The target is the cation tolerance protein CutA from Acidobacteriota, possibly just one domain of it.

Target sequence: MGADTDFIIVLTTFPIDGDADRLATALVDERLAACVNVLPPMRSIYAWKGATEQADERQLVIKTSRHRMRALETRLRELHPYDVPEFLVLSVLEGSRDYLFWVAESTK

The starting design is a minibinder of 76 residues: GEEGAKPIDNVTPDALALYLNFVGLRNFSEEDRRFLKRMLRRLERREPVSAEDFRRLSRVLDRGEEAARRRREAAQ

The predicted pose of the binder on its target:
């Protein structure tokens, strides 16, 4: 179901040798995200130029309000080391009231 | 982190309006929507809001959230 909602999660991967904490801190400080989870290292397996490749990366999970999405994407492209960073937007279907109030306040 | 969730008595009108849109105004009764409009106006004007009014706000939000959940379940 493609219903847009006012709260979103954005997924973006980050190279293991990059400074993910610096990116995450900037997004929060600039009120583009309420929270960024920087997950432990993981193995990414993907197709590239006709072959199966793999790399060690981190998954970033960004919690924010939809009205910040465009500014978030622009800023992320400026700070992200990849030429074509992952930017997947998932609409939040439900969430606890107090938590979502906090997300809204943090990203106004 | 997920720390820093704010109790309803610290909600701003912008956060409340965004959340009401997220729940969906159709999920509130006409009476509840009238109360929500009054509450938003009081918050916008920075008028004091009593603890009783915040408790009423919580009950109104509970009803809207429950109605929204039931509508989603019925659509399964």
């Amino acid at each position: 179901m493609g219903a847009d909602t006012d709260f979103i999660i954005v997924l973006t991967t980050f190279p293991i040798d990059g400074d993910a904490d610096r990116l995450a801190t900037a997004l929060v400080d600039e009120r583009l995200a309420a929270c960024v989870n920087v997950l432990p290292p993981m193995r990414s397996i993907y197709a590239w130029k006709g072959a199966t490749e793999q790399a060690d990366e981190r998954q970033l999970v960004i919690k924010t309000s939809r009205h910040r999405m465009r500014a978030l994407e622009t800023r992320l492209r400026e700070l992200h080391p990849y030429d074509v960073p992952e930017f997947l937007v998932l609409s939040v279907l439900e969430g606890s009231r107090d938590y979502l109030f906090w997300v809204a306040e943090s990203t106004k | 982190g997920e720390e820093g969730a704010k109790p309803i008595d610290n909600v701003t009108p912008d956060a409340l309006a965004l959340y009401l849109n997220f729940v969906g105004l159709r999920n509130f009764s006409e009476e509840d929507r009238r109360f929500l409009k009054r509450m938003l106006r009081r918050l916008e004007r920075r008028e004091p809001v009593s603890a009783e009014d915040f408790r009423r706000l919580s009950r109104v939000l509970d009803r809207g959230e429950e109605a929204a959940r039931r509508r989603r379940e019925a659509a399964q």

The site centres on the target helix that carries Arg97, Leu100, Phe101, Trp102, Ala104 and Glu105. Alongside it lie the loop from Val92 to Gly95 and the stretch from Thr5 to Phe7, so the surface mixes nonpolar patches with charged and polar groups. The binder meets it with its N-terminal loop, helix 1 and helix 3.

Each variant is made from the running best and compared with it. All structures and binding effects described here come from computation rather than measurement.

## Variant 1

Problem: What does Glu2→Gln do near the tip of the binder's N-terminal loop?

Solution: Predicted binding stays about the same, and the starting design remains the running best. Glu2 only grazes the target's Tyr99, and Gln2 makes no lasting contact, so this charge probably contributes little.

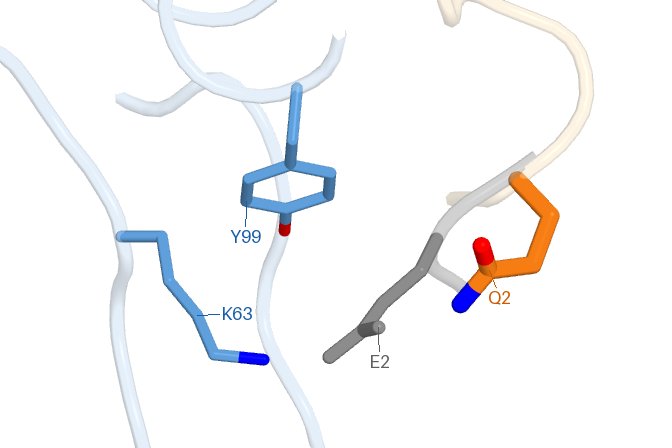
Glu2→Gln is shown with the old side chain in gray, the new one in orange, and target residues Lys63 and Tyr99 in blue. Each close-up shows one of several predicted models, with close polar atoms joined by dashes; some don't hold up in repeat predictions, and the text doesn't count them.

## Variant 2

Problem: How does the binder fare with Gly1→Trp + Asp62→Trp, at its N terminus and in helix 3?

Solution: The modelled interaction gets much weaker. Gly1 lightly touches the target's Cys35 and Trp102, while Asp62 forms a salt bridge with its Arg97. The variant cannot be placed reliably on the target. Lost charge pairing or added bulk at either position could be responsible.

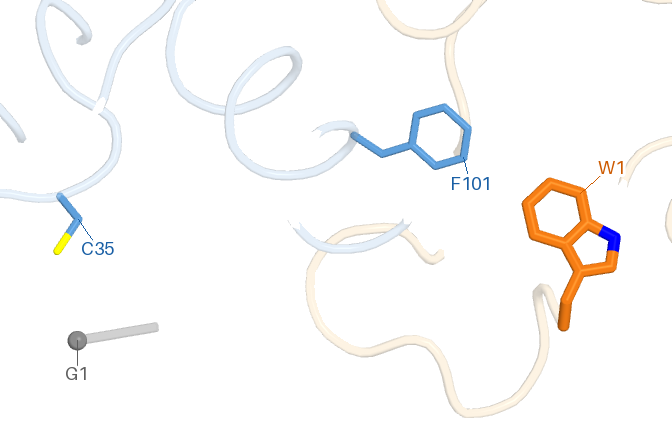
Gly1→Trp appears with target residues Cys35 and Phe101, the variant laid onto the earlier design's pose.

## Variant 3

Problem: What about Asp62→Leu on its own?

Solution: This is a poorer predicted binder, with an uncertain pose. Leucine is close to aspartate in size but cannot form its salt bridge to the target's Arg97, which suggests that the negative charge matters here.

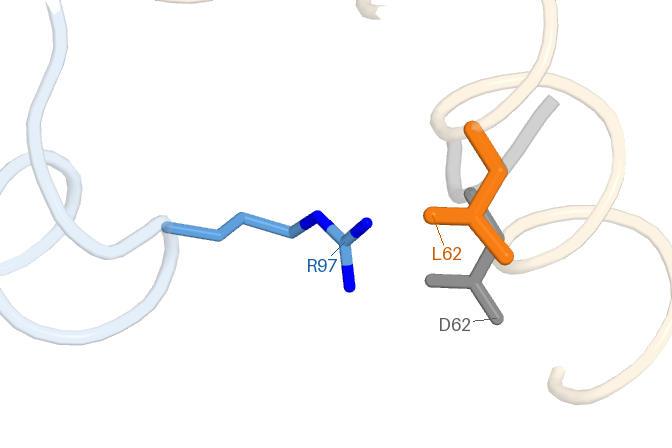
Asp62→Leu is shown beside the target's Arg97.

## Variant 4

Problem: What follows from Glu3→Asp + Leu61→Gln, in the binder's loop and helix 3?

Solution: The predicted effect is strongly negative. Glu3 has no stable partner in the running best, whereas Leu61 rests against the target's Arg97. Arginine has a nonpolar stem that may suit leucine better than glutamine, but the variant has no dependable pose, and neither mutation is tested alone.

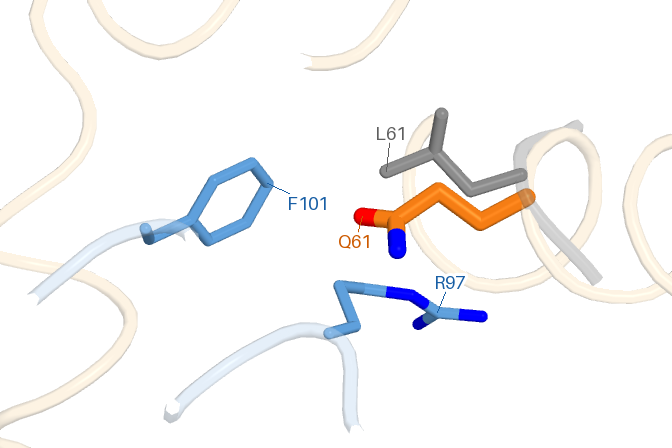
Leu61→Gln appears with target residues Arg97 and Phe101, the variant superimposed on the earlier design's pose.

## Variant 5

Problem: Suppose helices 1 and 3 each receive a phenylalanine, through Tyr19→Phe + Leu61→Phe. What happens?

Solution: By the model, the variant is far less likely to bind. Tyr19 lies against the target's Arg97, Leu100 and Phe101, and Leu61 also meets Arg97. One mutation removes a hydroxyl and the other adds a rigid ring. Either might disturb the fit around that arginine, though the new contacts cannot be established.

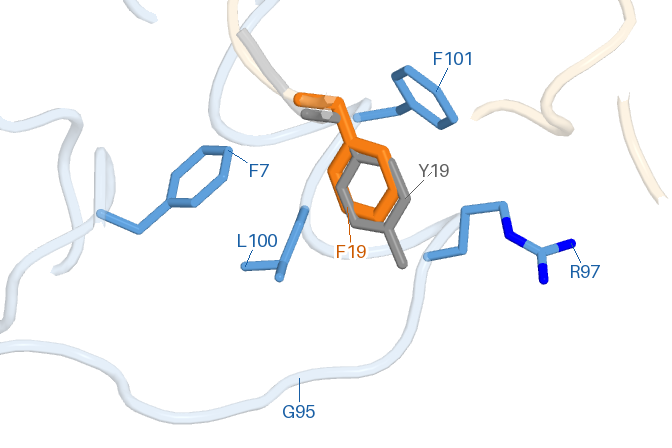
Tyr19→Phe is shown among target residues Phe7, Gly95, Arg97, Leu100 and Phe101.

## Variant 6

Problem: Which way does Ser58→Pro + Glu65→Tyr, both in helix 3, move the prediction?

Solution: The modelled interaction gets weaker. Ser58 just brushes the target's Arg97, while Glu65 makes a salt bridge with it. Tyrosine lacks that charge and proline tends to disrupt helices, so both are plausible causes. No trustworthy pose emerges to help separate them.

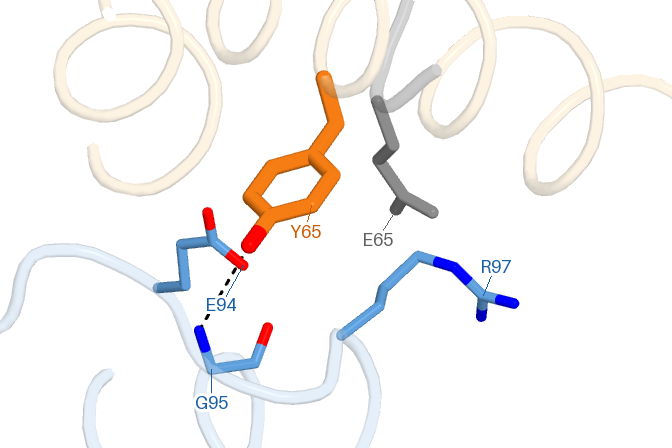
Glu65→Tyr is drawn with target residues Glu94, Gly95 and Arg97.

## Variant 7

Problem: What is the effect of a larger nonpolar side chain in helix 1, Ala15→Leu?

Solution: The predicted effect is negative. Ala15 sits in slight contact with the target's Phe101, Ala104 and Glu105, and with leucine the binder's placement becomes doubtful. There may be room for little more than a methyl group against this helix.

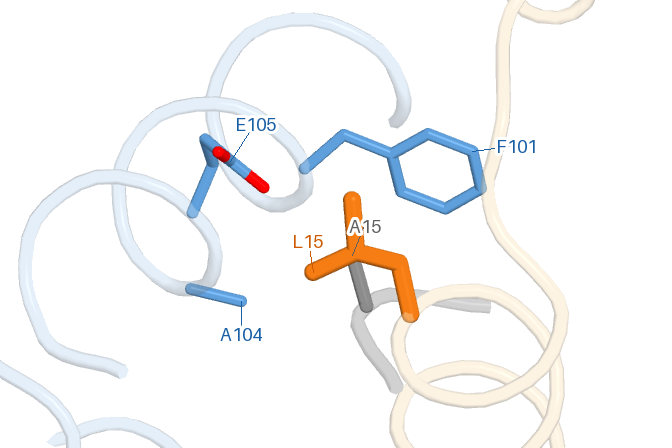
Ala15→Leu is shown with target residues Phe101, Ala104 and Glu105.

## Variant 8

Problem: How does helix 3 do with Glu65→Gly?

Solution: The result is a much poorer predicted binder, without a settled pose. Glycine has no side chain to replace the salt bridge to the target's Arg97. It also favors flexibility over helix formation, which may add to the cost.

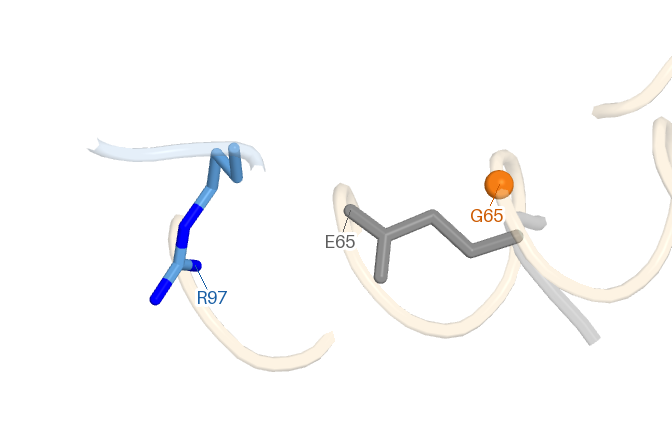
Glu65→Gly appears next to the target's Arg97.

## Variant 9

Problem: Ile8→Val + Leu61→Phe trims a loop side chain and enlarges one in helix 3. What is the net result?

Solution: Binding becomes less likely, by the model. Ile8 leans on the target's Phe101 and Leu61 on its Arg97, but where their replacements sit is unclear. Both variants carrying Phe61 lose ground, hinting that the ring fits poorly, although each has a second mutation that could explain the loss.

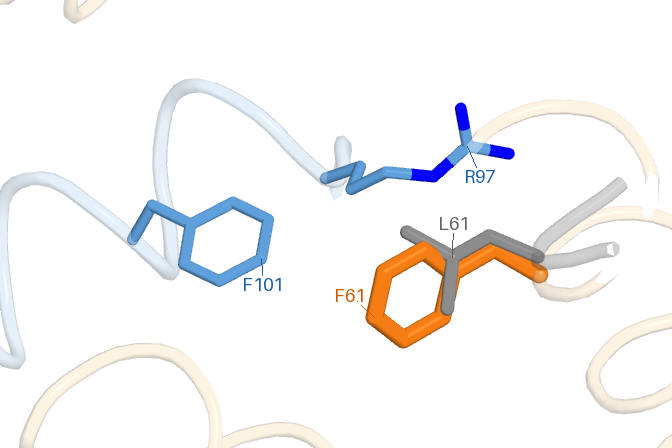
Leu61→Phe is shown with target residues Arg97 and Phe101.

## Variant 10

Problem: What do you expect from Leu18→Glu + Phe22→Leu in helix 1?

Solution: The modelled interaction gets far weaker. Leu18 contacts the target's Asp6, Phe7 and Ala104. Phe22 nestles among its Thr5, Phe7, Val92, Leu93, Glu94 and Leu100, with a backbone hydrogen bond to Asp6.

The variant yields no reliable arrangement. Glutamate may be repelled by Asp6, and leucine may cover the broad patch less well than a ring, but their shares of the loss are unknown.

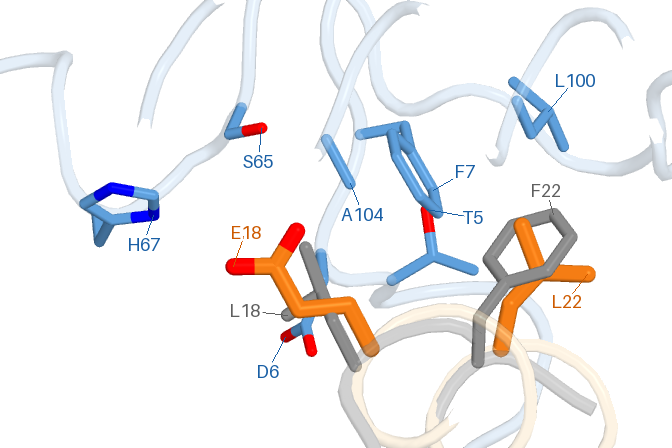
Leu18→Glu + Phe22→Leu is drawn with target residues including Asp6, Phe7, Leu100 and Ala104.

## Variant 11

Problem: How does Val11→Gln, in the binder's loop, compare with the running best?

Solution: It is a poorer predicted binder. Val11 is one of several nonpolar side chains gathered on the target's Phe101. A longer, polar glutamine probably suits that ring less well, though its position cannot be pinned down.

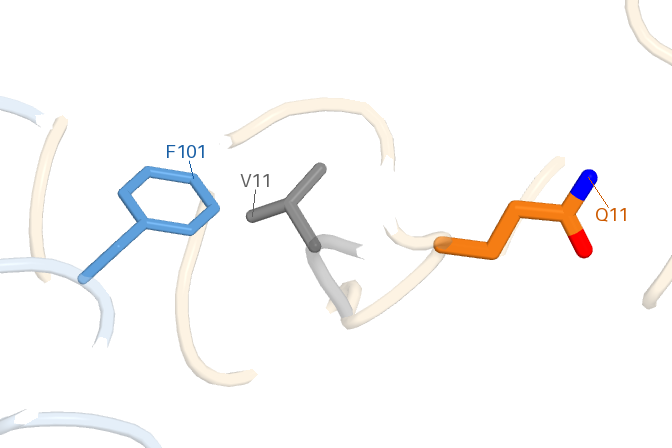
Val11→Gln is shown beside the target's Phe101.

## Variant 12

Problem: What happens when Ala5→Glu adds a negative charge to the loop?

Solution: The predicted effect is roughly neutral, and the mutation is not kept. Ala5 skims the target's Asp98, Tyr99 and Trp102, while Glu5 skims only Asp98. The backbone hydrogen bond from the binder's Gly4 to Trp102 also disappears, apparently at little cost.

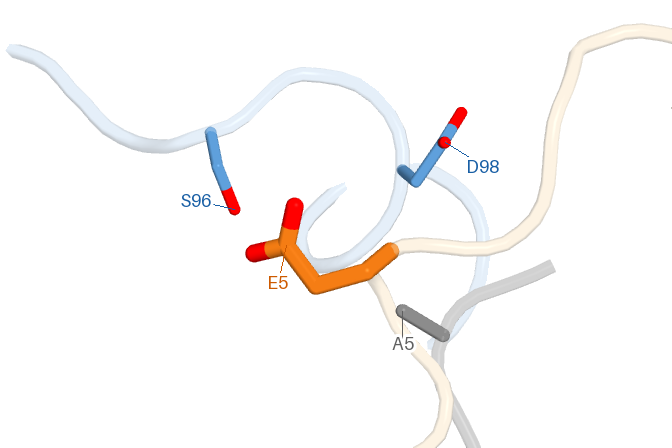
Ala5→Glu appears with target residues Ser96 and Asp98, the old binder laid onto the new pose.

## Variant 13

Problem: And Pro7→Gln, two residues farther along?

Solution: The modelled interaction is essentially unchanged, so the starting design is still the running best. Pro7 has a marginal contact with the target's Asp98, and Gln7 has no persistent one. The binder also loses Gly4's hydrogen bond to Trp102 and Thr12's packing against Glu105, suggesting that neither is decisive.

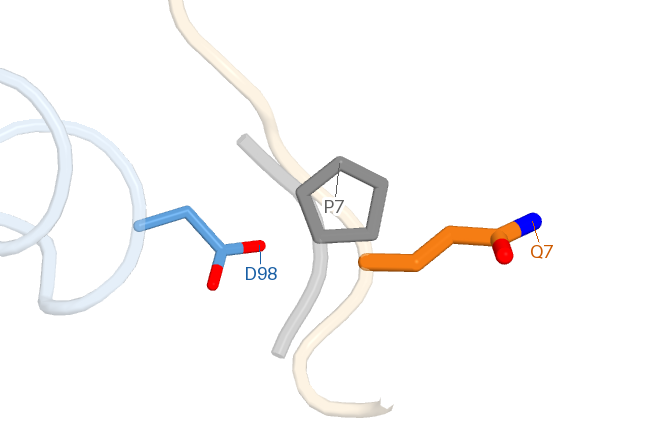
Pro7→Gln is shown with the target's Asp98.

## Variant 14

Problem: What does a neutral polar side chain do in helix 1, with Leu18→Gln?

Solution: The modelled interaction gets much stronger, and this variant becomes the running best. Leu18 simply rests against the target's Asp6, Phe7 and Ala104. Gln18 keeps the packing on Phe7 and Ala104, adds Thr5, and forms hydrogen bonds to Ser65 and the backbone of Thr5. The amide seems to satisfy polar groups that leucine cannot, without the charge of the glutamate in variant 10.

Elsewhere, the binder's Glu3 and Arg69 gain salt bridges to the target's Lys63 and Glu94, respectively, which may also help. The binder's Gly4 loses its hydrogen bond to Trp102, and its Arg72 stops packing against Glu94.

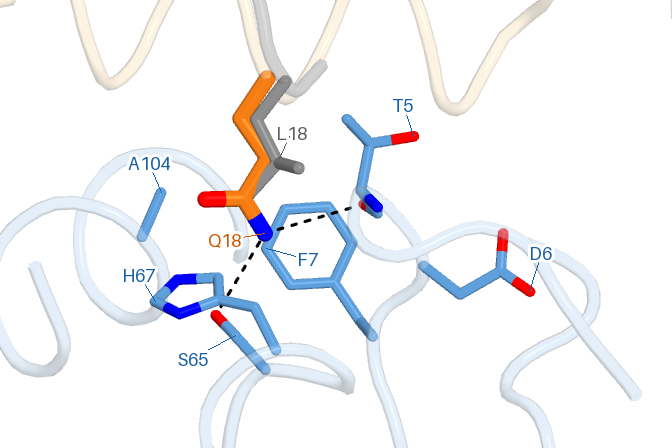
Leu18→Gln is shown among target residues Thr5, Asp6, Phe7, Ser65, His67 and Ala104.

## Variant 15

Problem: With Gln18 in place, what comes of Glu65→Asp in helix 3?

Solution: The predicted effect is negative, so Glu65 stays. Aspartate preserves the salt bridge to the target's Arg97, but the bridge between the binder's Glu3 and the target's Lys63 is lost. The local contacts do not explain the decline. Perhaps the shorter side chain shifts how the binder sits.

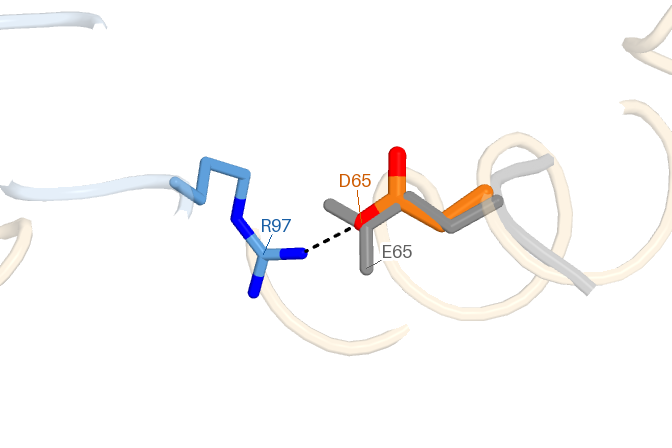
Glu65→Asp is drawn beside the target's Arg97.

## Variant 16

Problem: How does Lys6→Leu + Asn21→Asp, in the loop and helix 1, turn out?

Solution: It gives a better predicted binder, and both mutations join the running best. Lys6 scarcely reaches the target's Trp102. Leu6 settles against Phe101, Trp102 and Glu105, and its backbone forms a hydrogen bond with that of the target's Asp98. Binder position 21 contacts the target's Thr5 both before and after.

Leucine against the aromatic rings is a plausible source of the gain, but neither mutation is tested alone, so the credit belongs to the pair.

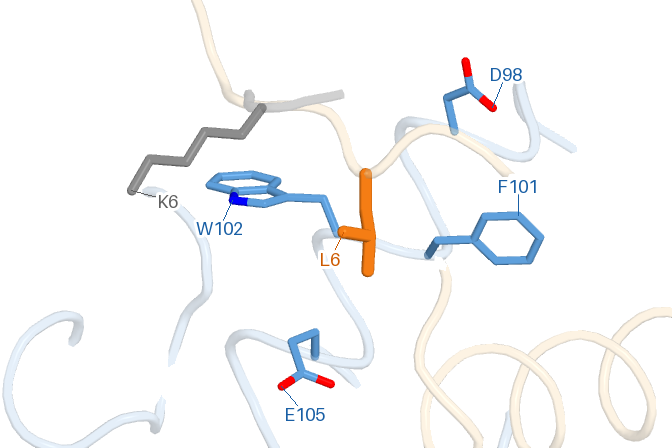
Lys6→Leu appears with target residues Asp98, Phe101, Trp102 and Glu105, the old binder superimposed on the new pose.

## Variant 17

Problem: What does Ala15→Arg + Gln18→His do on neighboring turns of helix 1?

Solution: The variant is much less likely to bind, by the model, and is set aside. In the running best, Ala15 fits against the target's Phe101, and Gln18 makes its hydrogen bonds to Thr5 and Ser65. The new side chains cannot be located with confidence. Arginine may be too large, as leucine seems to be at position 15, and histidine may not reproduce the reach and geometry of glutamine's amide.

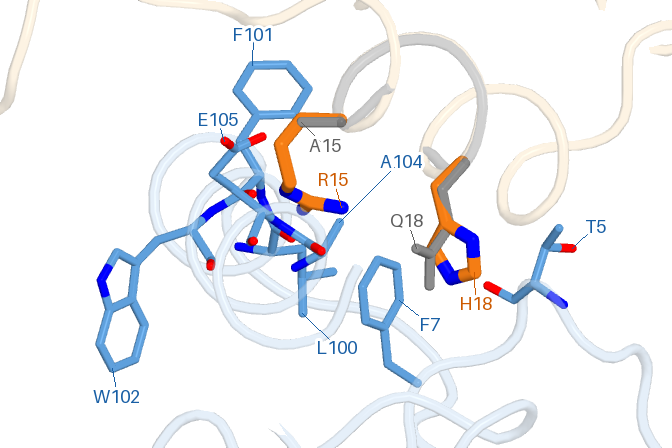
Ala15→Arg + Gln18→His appears with target residues including Thr5, Phe7, Phe101 and Ala104, the variant laid onto the earlier design's pose.

## What the target wants

The best design overall is variant 16, which carries Lys6→Leu + Leu18→Gln + Asn21→Asp. It is a far better predicted binder than the start, and its interface is modelled with confidence.

Final sequence: GEEGALPIDNVTPDALAQYLDFVGLRNFSEEDRRFLKRMLRRLERREPVSAEDFRRLSRVLDRGEEAARRRREAAQ

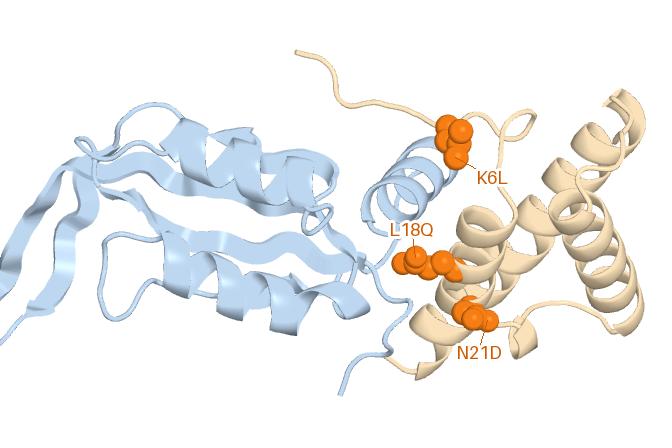
The whole final complex shows the target in pale blue and the binder in pale orange, with side chains that differ from the start as orange spheres.

The predictions favor a neutral amide at binder position 18, where glutamine combines packing on the target's Phe7 and Ala104 with hydrogen bonds to Thr5 and Ser65. Next to it, the binder's aromatic Phe22 covers the target's Phe7, Val92, Glu94 and Leu100.

Around the target's Phe101, they favor nonpolar cover, supplied by Leu6, Ile8, Val11, Leu16 and the ring of Tyr19, with a small alanine at position 15. Around the target's Arg97, they favor the acidic Asp62 and Glu65, with glutamate's full length at 65 and with Tyr19 and Leu61 packed alongside. Complementary charges line the edges of the final model, though their individual worth is untested: the binder's Glu3 and Asp14 pair with the target's Lys63 and Lys108, and its Arg69 and Arg72 with Glu94.

By these predictions, the changes to avoid are removing either acid facing Arg97, shortening Glu65, enlarging Ala15 and making Val11 polar. Replacing Tyr19, Phe22 or Leu61, or putting glutamate or histidine at position 18, also looks unfavorable, although that evidence comes only from paired mutations.